Q: A glutamate near the target's C-terminus sits where the antibody's heavy and light chains meet, and I want to understand the site around it. The target is a putative endonuclease from Pseudomonadota, and the binder is an Fv.

Target sequence: MTWLVYLLECADGSYYAGITNRLEHRLEAHNSGEGARYTRSRRPVTVIATQTHSDRSEASKAEARLKRLPRSQKRAFFET

Starting design: VH: QVQLQESGPGLVKPSETLSLTCTVSGFSITSYNLHWVRQAPGKGLEWLGVINPLGLIGYNTPFTSRLTISVDTSKNQFSLKLSSVTAADTAVYYCARDDRFGFGHWGQGTLVTVSS VL: EIVLTQSPDFQSVTPKEKVTITCRASQSVYKNLHWYQQKPDQSPKLLIKHASTLESGIPSRFSGSGSGTDFTLTINSLEAEDAATYYCQQSLQSPYTFGQGTKLEIK

This is the structural model for those sequences.
């Protein structure tokens, strides 16, 4: 089962990172206000990058590394 | 004022290593993702890889065993080495700056011919 | 990897006509699709970023639309200088990929 690390751009220009195995469903949840507290007040959100991982554990490790990066480096994470 | 310029030998023998340098000006190399893209004569564009400001590197899958991208921040340069070249590696090689949504600045390109 | 397929491969066009070029992605790239123009012996030039945003300095006769898998580049009133090859490119997911190109020539 394939898991994704994903990066959203929020309406205020901020970024939100997460993991999922069903990105379309997760994006709908974010934009309907059922996704996360952070994105609820910053809708609409758009997907700007994804990275594929073999399972949830690997996606979670990558998400943790991504969350430690400063904003200016978060997009660059997905190019590697 | 932003400029990127490729340099290196225009002719490389089969089985040897293709080596190119991109010299940038008008911006700090540590502030942007920098890419290599190539184009075989009469063909389309092919993404080769990227180096980011943190020094992390991504390669296009077919090139992972032959391609090395590196940076020299003191010279505002980043480089490409492609080992074990064949005639299929004959192309114009471009360096480009990632401007967040697309590559907004490109070098002029340099033709590298692989021939005996 | 995400494959981008452009249509048509080639089009002969008359000045002042409206031209459309399409790009279809093998999976959704959302709005992460960009368009480039390349004239003979020149570097690619970014025209449209993020599906529909016109790059600074690009004439307003160029526009882009679409999201997901289907995208269109439009030239509303073709000028002779627009004869070139056009490429789409996705930035959603590494490896980054380009369409095969669409060549426009003036009749």
């Amino acid at each position: 089962m394939t898991w994704l690390v994903y990066l959203l751009e929020c309406a205020d220009g901020s970024y939100y990172a997460g993991i999922t195995n069903r990105l379309e469903h997760r994006l709908e949840a974010h934009n309907s206000g059922e996704g996360a507290r952070y994105t609820r007040s910053r809708r609409p959100v758009t997907v700007i990058a994804t990275q594929t991982h073999s399972d949830r554990s690997e996606a979670s490790k990558a998400e943790a590394r991504l969350k430690r990066l400063p904003r200016s480096q978060k997009r660059a994470f997905f190019e590697t | 004022q932003v400029q990127l310029q490729e340099s290196g030998p225009g002719l490389v023998k089969p089985s040897e290593t293709l080596s190119l340098t991109c010299t940038v000006s008008g911006f700090s190399i540590t502030s942007y993702n920098l890419h290599w893209v190539r184009q075989a004569p009469g063909k389309g564009l092919e993404w080769l890889g990227v180096i980011n400001p943190l020094g992390l590197i991504g390669y296009n899958t077919p090139f992972t065993s032959r391609l090395t991208i590196s940076v020299d921040t003191s010279k505002n340069q980043f480089s490409l080495k492609l080992s074990s070249v064949t005639a299929a590696d004959t192309a114009v090689y471009y360096c480009a700056r990632d401007d967040r949504f697309g590559f907004g600045h490109w070098g002029q390109g340099t033709l590298v011919t692989v021939s005996s | 990897e995400i494959v981008l397929t452009q249509s048509p491969d080639f089009q002969s066009v008359t000045p002042k006509e409206k031209v459309t070029i399409t790009c279809r992605a093998s999976q959704s790239v959302y709005k992460n699709l960009h368009w480039y123009q390349q004239k003979p012996d020149q570097s690619p030039k970014l025209l449209i970023k993020h599906a529909s945003t016109l790059e600074s300095g690009i004439p307003s006769r160029f526009s882009g639309s679409g999201s997901g898998t289907d995208f269109t580049l439009t030239i509303n009133s073709l000028e002779a200088e627009d004869a070139a090859t056009y490429y789409c490119q996705q930035s959603l997911q590494s490896p980054y990929t380009f369409g095969q190109g669409t060549k426009l020539e003036i009749k």

How do they fit together?

A: That glutamate is target E79, which hydrogen-bonds to heavy N33 and light Y96, numbering sequentially along each chain. CDR-H2 lies against target Q73, A76 and T80, while the light chain covers the helix bearing target L23, E24 and L27 and the strand from target V47 to T52. All the structures and binding effects discussed here are computed, and none is measured.

Q: What does heavy V50K + R100W do in the first round?

A: It scores far below the starting design, which remains the parent sequence. Heavy V50 rests against target E79, while heavy R100 forms a salt bridge with target E9 and a backbone hydrogen bond with target R75. The variant cannot be placed reliably on the target, so there are no new contacts to interpret, and neither substitution can be blamed alone.

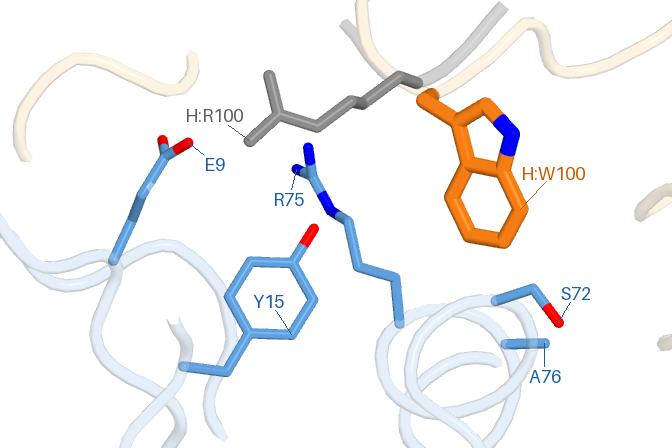
Heavy R100W is shown with the old side chain in gray, the new one in orange, and target E9, Y15, S72, R75 and A76 in blue. Only one of the repeated predictions is pictured each time, with dashes for its possible hydrogen bonds; the text goes by what most predictions agree on, which may be fewer bonds.

Q: What about heavy L54Y, in CDR-H2?

A: Predicted binding is essentially unchanged, so leucine stays. Both side chains lean on target Q73, and tyrosine's ring and hydroxyl find no additional partner.

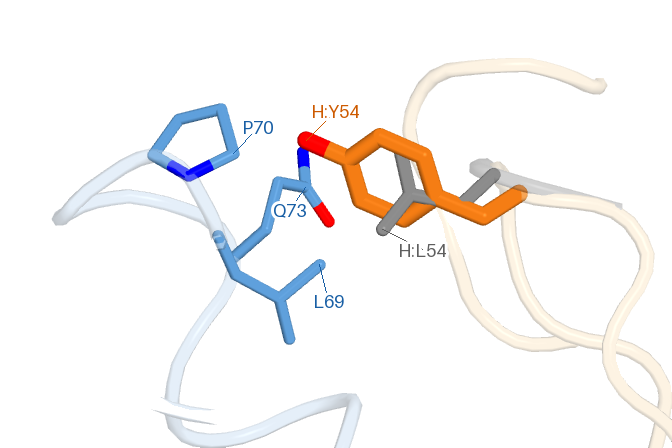
Heavy L54Y is shown beside target L69, P70 and Q73.

Q: How does heavy R100Y fare, in CDR-H3?

A: It scores about level with the parent sequence and is not kept. Tyrosine gives up the salt bridge but hydrogen-bonds to target E9 and Y15, lies against them and target R75, and keeps the backbone bond. It also removes a positive charge near target R71. These gains and losses may cancel, or this side chain may simply matter little.

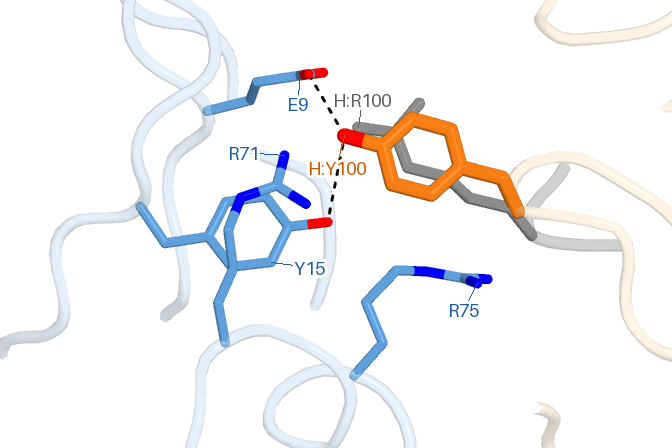
Heavy R100Y is shown with target E9, Y15, R71 and R75.

Q: And heavy D98T, in the same loop?

A: Predicted affinity rises, and this variant becomes the parent sequence. The aspartate holds a negative charge close to target E79, whereas threonine is neutral and makes no lasting target contact at this stage. Relief of that repulsion is the likely benefit, showing how a substitution can help without adding a contact. Heavy R100 also loses its close approach to the similarly charged target R71 in this model.

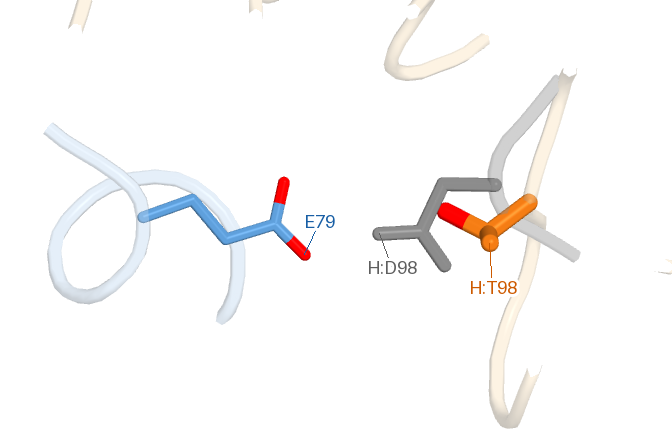
Heavy D98T is shown with target E79.

Q: What happens with heavy P53L?

A: It is predicted to boost binding greatly, and it joins heavy D98T in the parent sequence. The CDR-H2 proline has no persistent contact with the target, but leucine reaches Q73 and A76 on the target helix. Its branched hydrocarbon plausibly suits the alanine methyl and the nonpolar stem of the glutamine.

The neighbors shift too. Heavy N33 gains a hydrogen bond to the backbone of target A76, heavy H35 gains one to target E79, and heavy V50 meets target T80. Meanwhile heavy N52 stops resting on target A76, and light Y96 loses its bond to target E79. Some of the benefit may therefore come from the interface resettling once the rigid proline is gone.

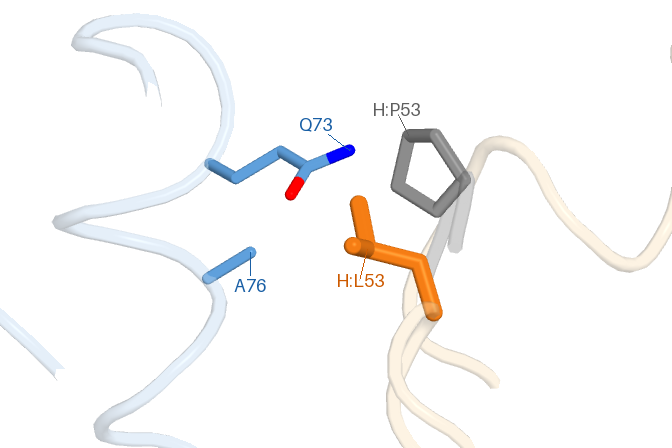
Heavy P53L is shown beside target Q73 and A76.

Q: What does light L92R do in CDR-L3?

A: Predicted affinity holds about steady, and the parent sequence stands. Leucine touches target A49 and T50. Arginine loses the former contact and adds a hydrogen bond to target T50. Both keep a backbone-to-backbone hydrogen bond with that threonine, which needs no particular side chain and may explain the tolerance.

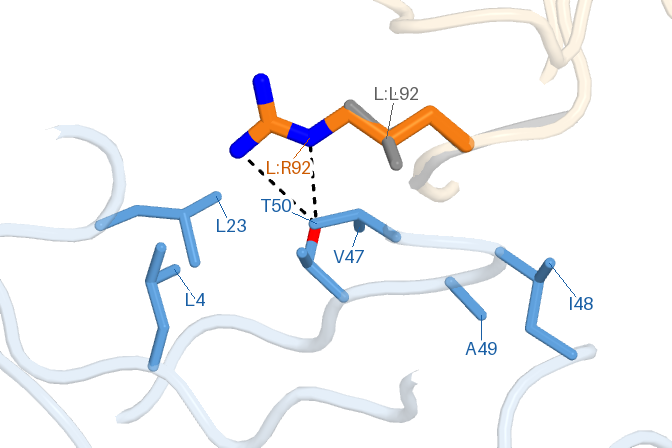
Light L92R is shown with target residues including V47, I48, A49 and T50.

Q: How does the round with heavy N33S + G102T go?

A: The pair is predicted to stabilize the complex, and both substitutions enter the parent sequence. In CDR-H1, the smaller serine still touches and hydrogen-bonds to target E79 but gives up asparagine's contacts with target A76. Heavy position 102 has no stable target contact before or after.

Elsewhere, heavy N52 returns to target A76, heavy F101 reaches target A49, and heavy R100 trades its backbone bond to target R75 for packing. Target E79 loses its bond from heavy H35 and its packing with heavy T98. Serine may make room for neighbors, and threonine may shape CDR-H3, but their contributions cannot be separated.

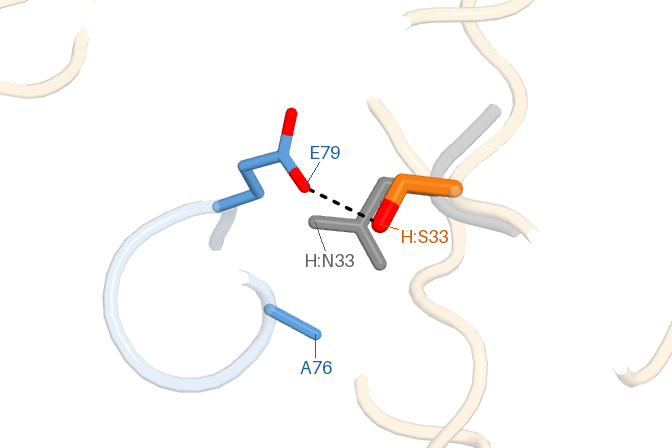
Heavy N33S is shown with target A76 and E79.

Q: What about light Y30V, in CDR-L1?

A: Predicted binding is reduced, so tyrosine stays. It spans target L23, E24, L27 and V47 and hydrogen-bonds to that glutamate. Valine reaches only target L23 and V47, and seems too short to cover the patch. Light S28 picks up target E24 and light L92 meets target L23, but heavy L53, L54 and T98 lose contacts with target Q73, L69 and E79, respectively.

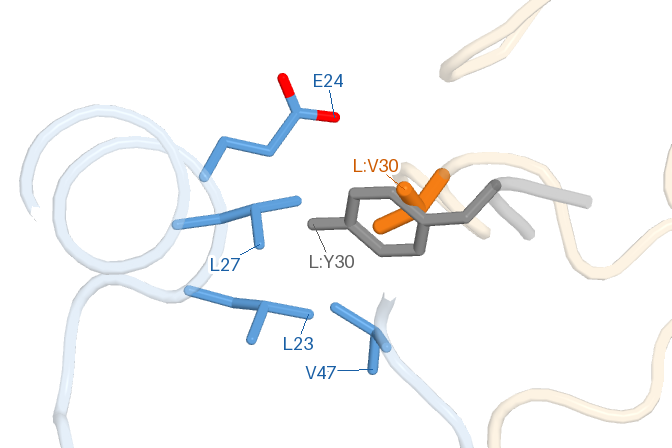
Light Y30V is shown with target L23, E24, L27 and V47.

Q: What comes of heavy S33H + G58N?

A: Predicted affinity falls sharply, and neither is carried forward. Histidine keeps the hydrogen bond to target E79 and also touches target A76, while heavy N52 loses its packing there. Heavy G58 only grazes target T80, whereas asparagine lies against it and bonds to its backbone. Heavy D99 even gains a salt bridge with target R75. These contacts do not explain such a drop. Crowding by the histidine ring is possible, but this round isolates neither substitution.

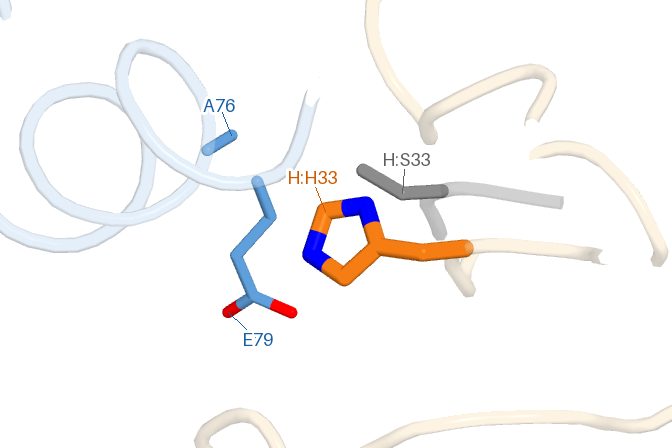
Heavy S33H is shown beside target A76 and E79.

Q: And heavy R100G?

A: It scores much like the parent sequence, which is retained. In this parent, arginine no longer shows its salt bridge to target E9. It lies against target R75, close to the positive charges of that residue and target R71. Glycine hardly reaches target R75, so lost packing may be offset by lost repulsion.

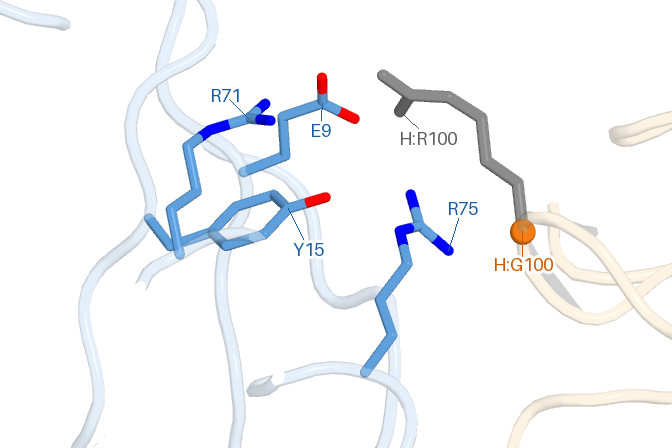
Heavy R100G is shown with target E9, Y15, R71 and R75.

Q: What does heavy R100F + light N32A give?

A: Predicted binding is about unchanged, and the pair is set aside. Phenylalanine removes the charge and nestles against target I48 and R75, while heavy F101 loses target I48. On the light chain, alanine gives up asparagine's hydrogen bond to the backbone of target V47 and only brushes target I48. Heavy H35 regains its bond to target E79. The substitutions could each be neutral, or one could mask the other.

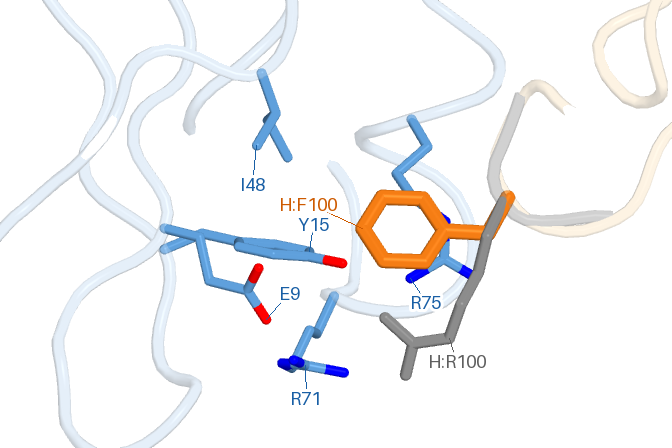
Heavy R100F is shown with target E9, Y15, I48, R71 and R75.

Q: How about heavy R100Q?

A: There is no clear change in predicted affinity, so arginine stays. Glutamine preserves the contact with target R75 without the positive charge, which suggests that repulsion here costs little.

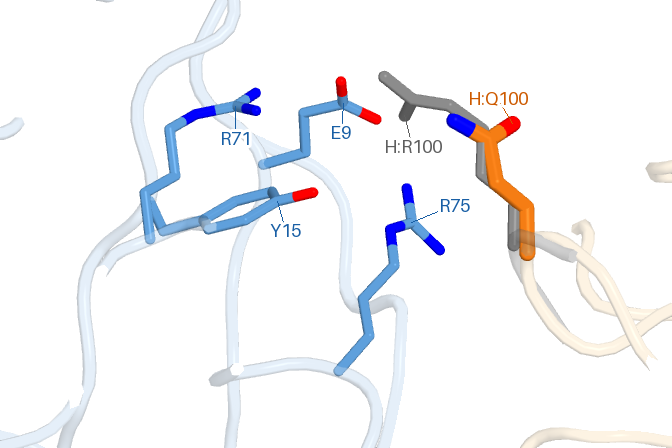
Heavy R100Q is shown alongside target E9, Y15, R71 and R75.

Q: What happens with heavy S33R?

A: It is predicted to destabilize the complex severely, and serine is kept. Arginine replaces serine's hydrogen bond to target E79 with a salt bridge and also presses on target A76. Light Y96 gains a bond to target E79, and light Q93 settles against target T50. However, heavy N52 loses its bond to the backbone of target A76, and heavy L53 comes away from target Q73 and A76. The long side chain probably pushes CDR-H2 off the helix, at a cost the salt bridge cannot repay. A size limit would also fit the histidine variant.

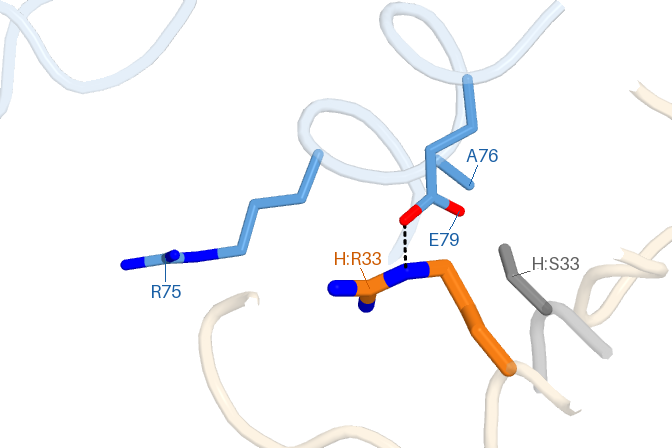
Heavy S33R is shown with target R75, A76 and E79.

Q: How does light Y30L compare?

A: It scores below the parent sequence and is dropped. Leucine touches target E24 and V47, but lacks tyrosine's hydrogen bond and its contacts with target L23 and L27. Light S28 bonds to target E24 and light Q93 rests against target T50, while heavy L54 loses target L69 and heavy T98 loses its bond to target E79. As with valine, hydrophobicity alone seems a poor replacement for a broad ring with a polar tip.

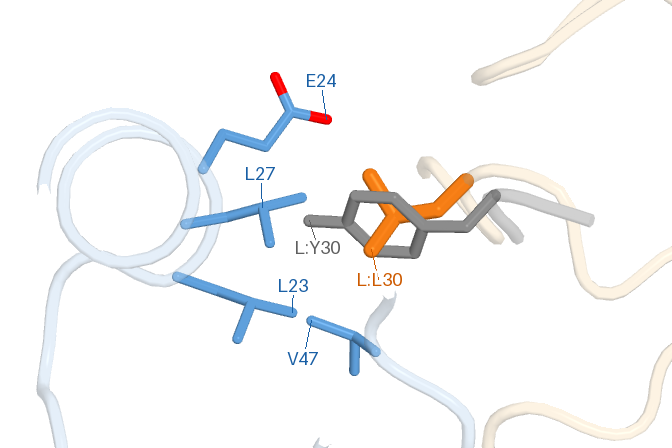
Light Y30L is shown beside target L23, E24, L27 and V47.

Q: And light S28I, nearby?

A: Predicted binding stays about the same, so the parent sequence keeps serine. Serine scarcely meets target E24, while isoleucine lies against it. A hydrocarbon beside a charged side chain probably earns little.

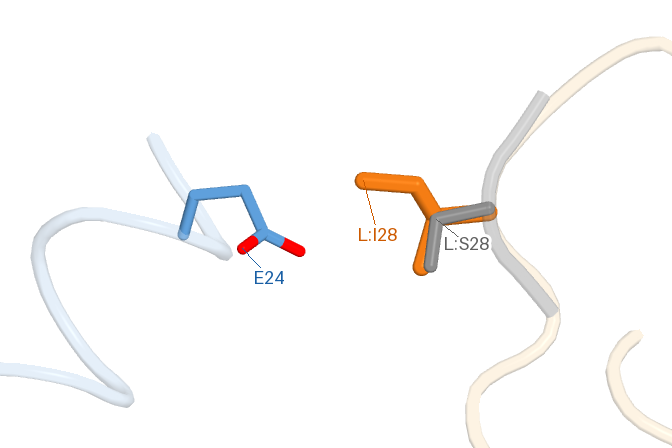
Light S28I is shown with target E24.

Q: Which design is best overall?

A: It is the one carrying heavy N33S + P53L + D98T + G102T, with the light chain unaltered. It scores far above the starting design, and its interface is predicted with confidence.

Its sequence is: VH: QVQLQESGPGLVKPSETLSLTCTVSGFSITSYSLHWVRQAPGKGLEWLGVINLLGLIGYNTPFTSRLTISVDTSKNQFSLKLSSVTAADTAVYYCARTDRFTFGHWGQGTLVTVSS VL: EIVLTQSPDFQSVTPKEKVTITCRASQSVYKNLHWYQQKPDQSPKLLIKHASTLESGIPSRFSGSGSGTDFTLTINSLEAEDAATYYCQQSLQSPYTFGQGTKLEIK

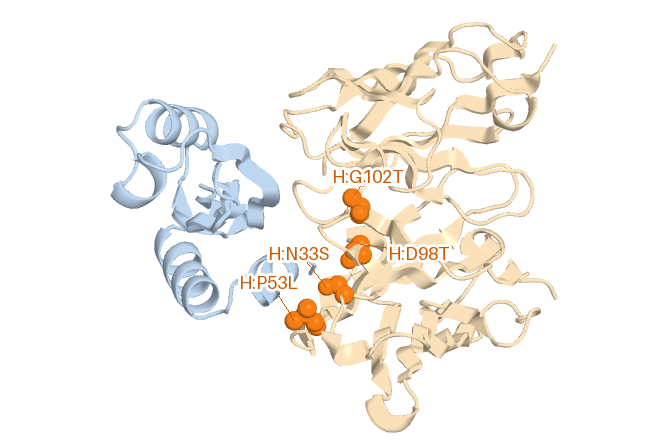
The whole final complex is shown with the target in pale blue, the binder in pale orange, and the side chains that differ from the start as orange spheres.

Q: What does this target want from a binder?

A: Around target E79, the predictions favor small, neutral hydrogen-bond donors, as heavy S33 and T98 are in the final model, with heavy V50, heavy F101 and light Y96 enclosing the glutamate. They favor leucine at heavy 53 against target Q73 and A76, and tyrosine at light 30 across target L23, E24, L27 and V47. Along the target strand, light N32 and L92 bond to the backbone of V47 and T50. Heavy 100 accepts varied side chains, though tryptophan there remains in doubt, and heavy 54, light 28 and light 92 each tolerate the alternative tried.

The predictions argue against a negative charge at heavy 98, a smaller aliphatic residue at light 30, and bulk at heavy 33, even when that bulk brings a salt bridge to target E79.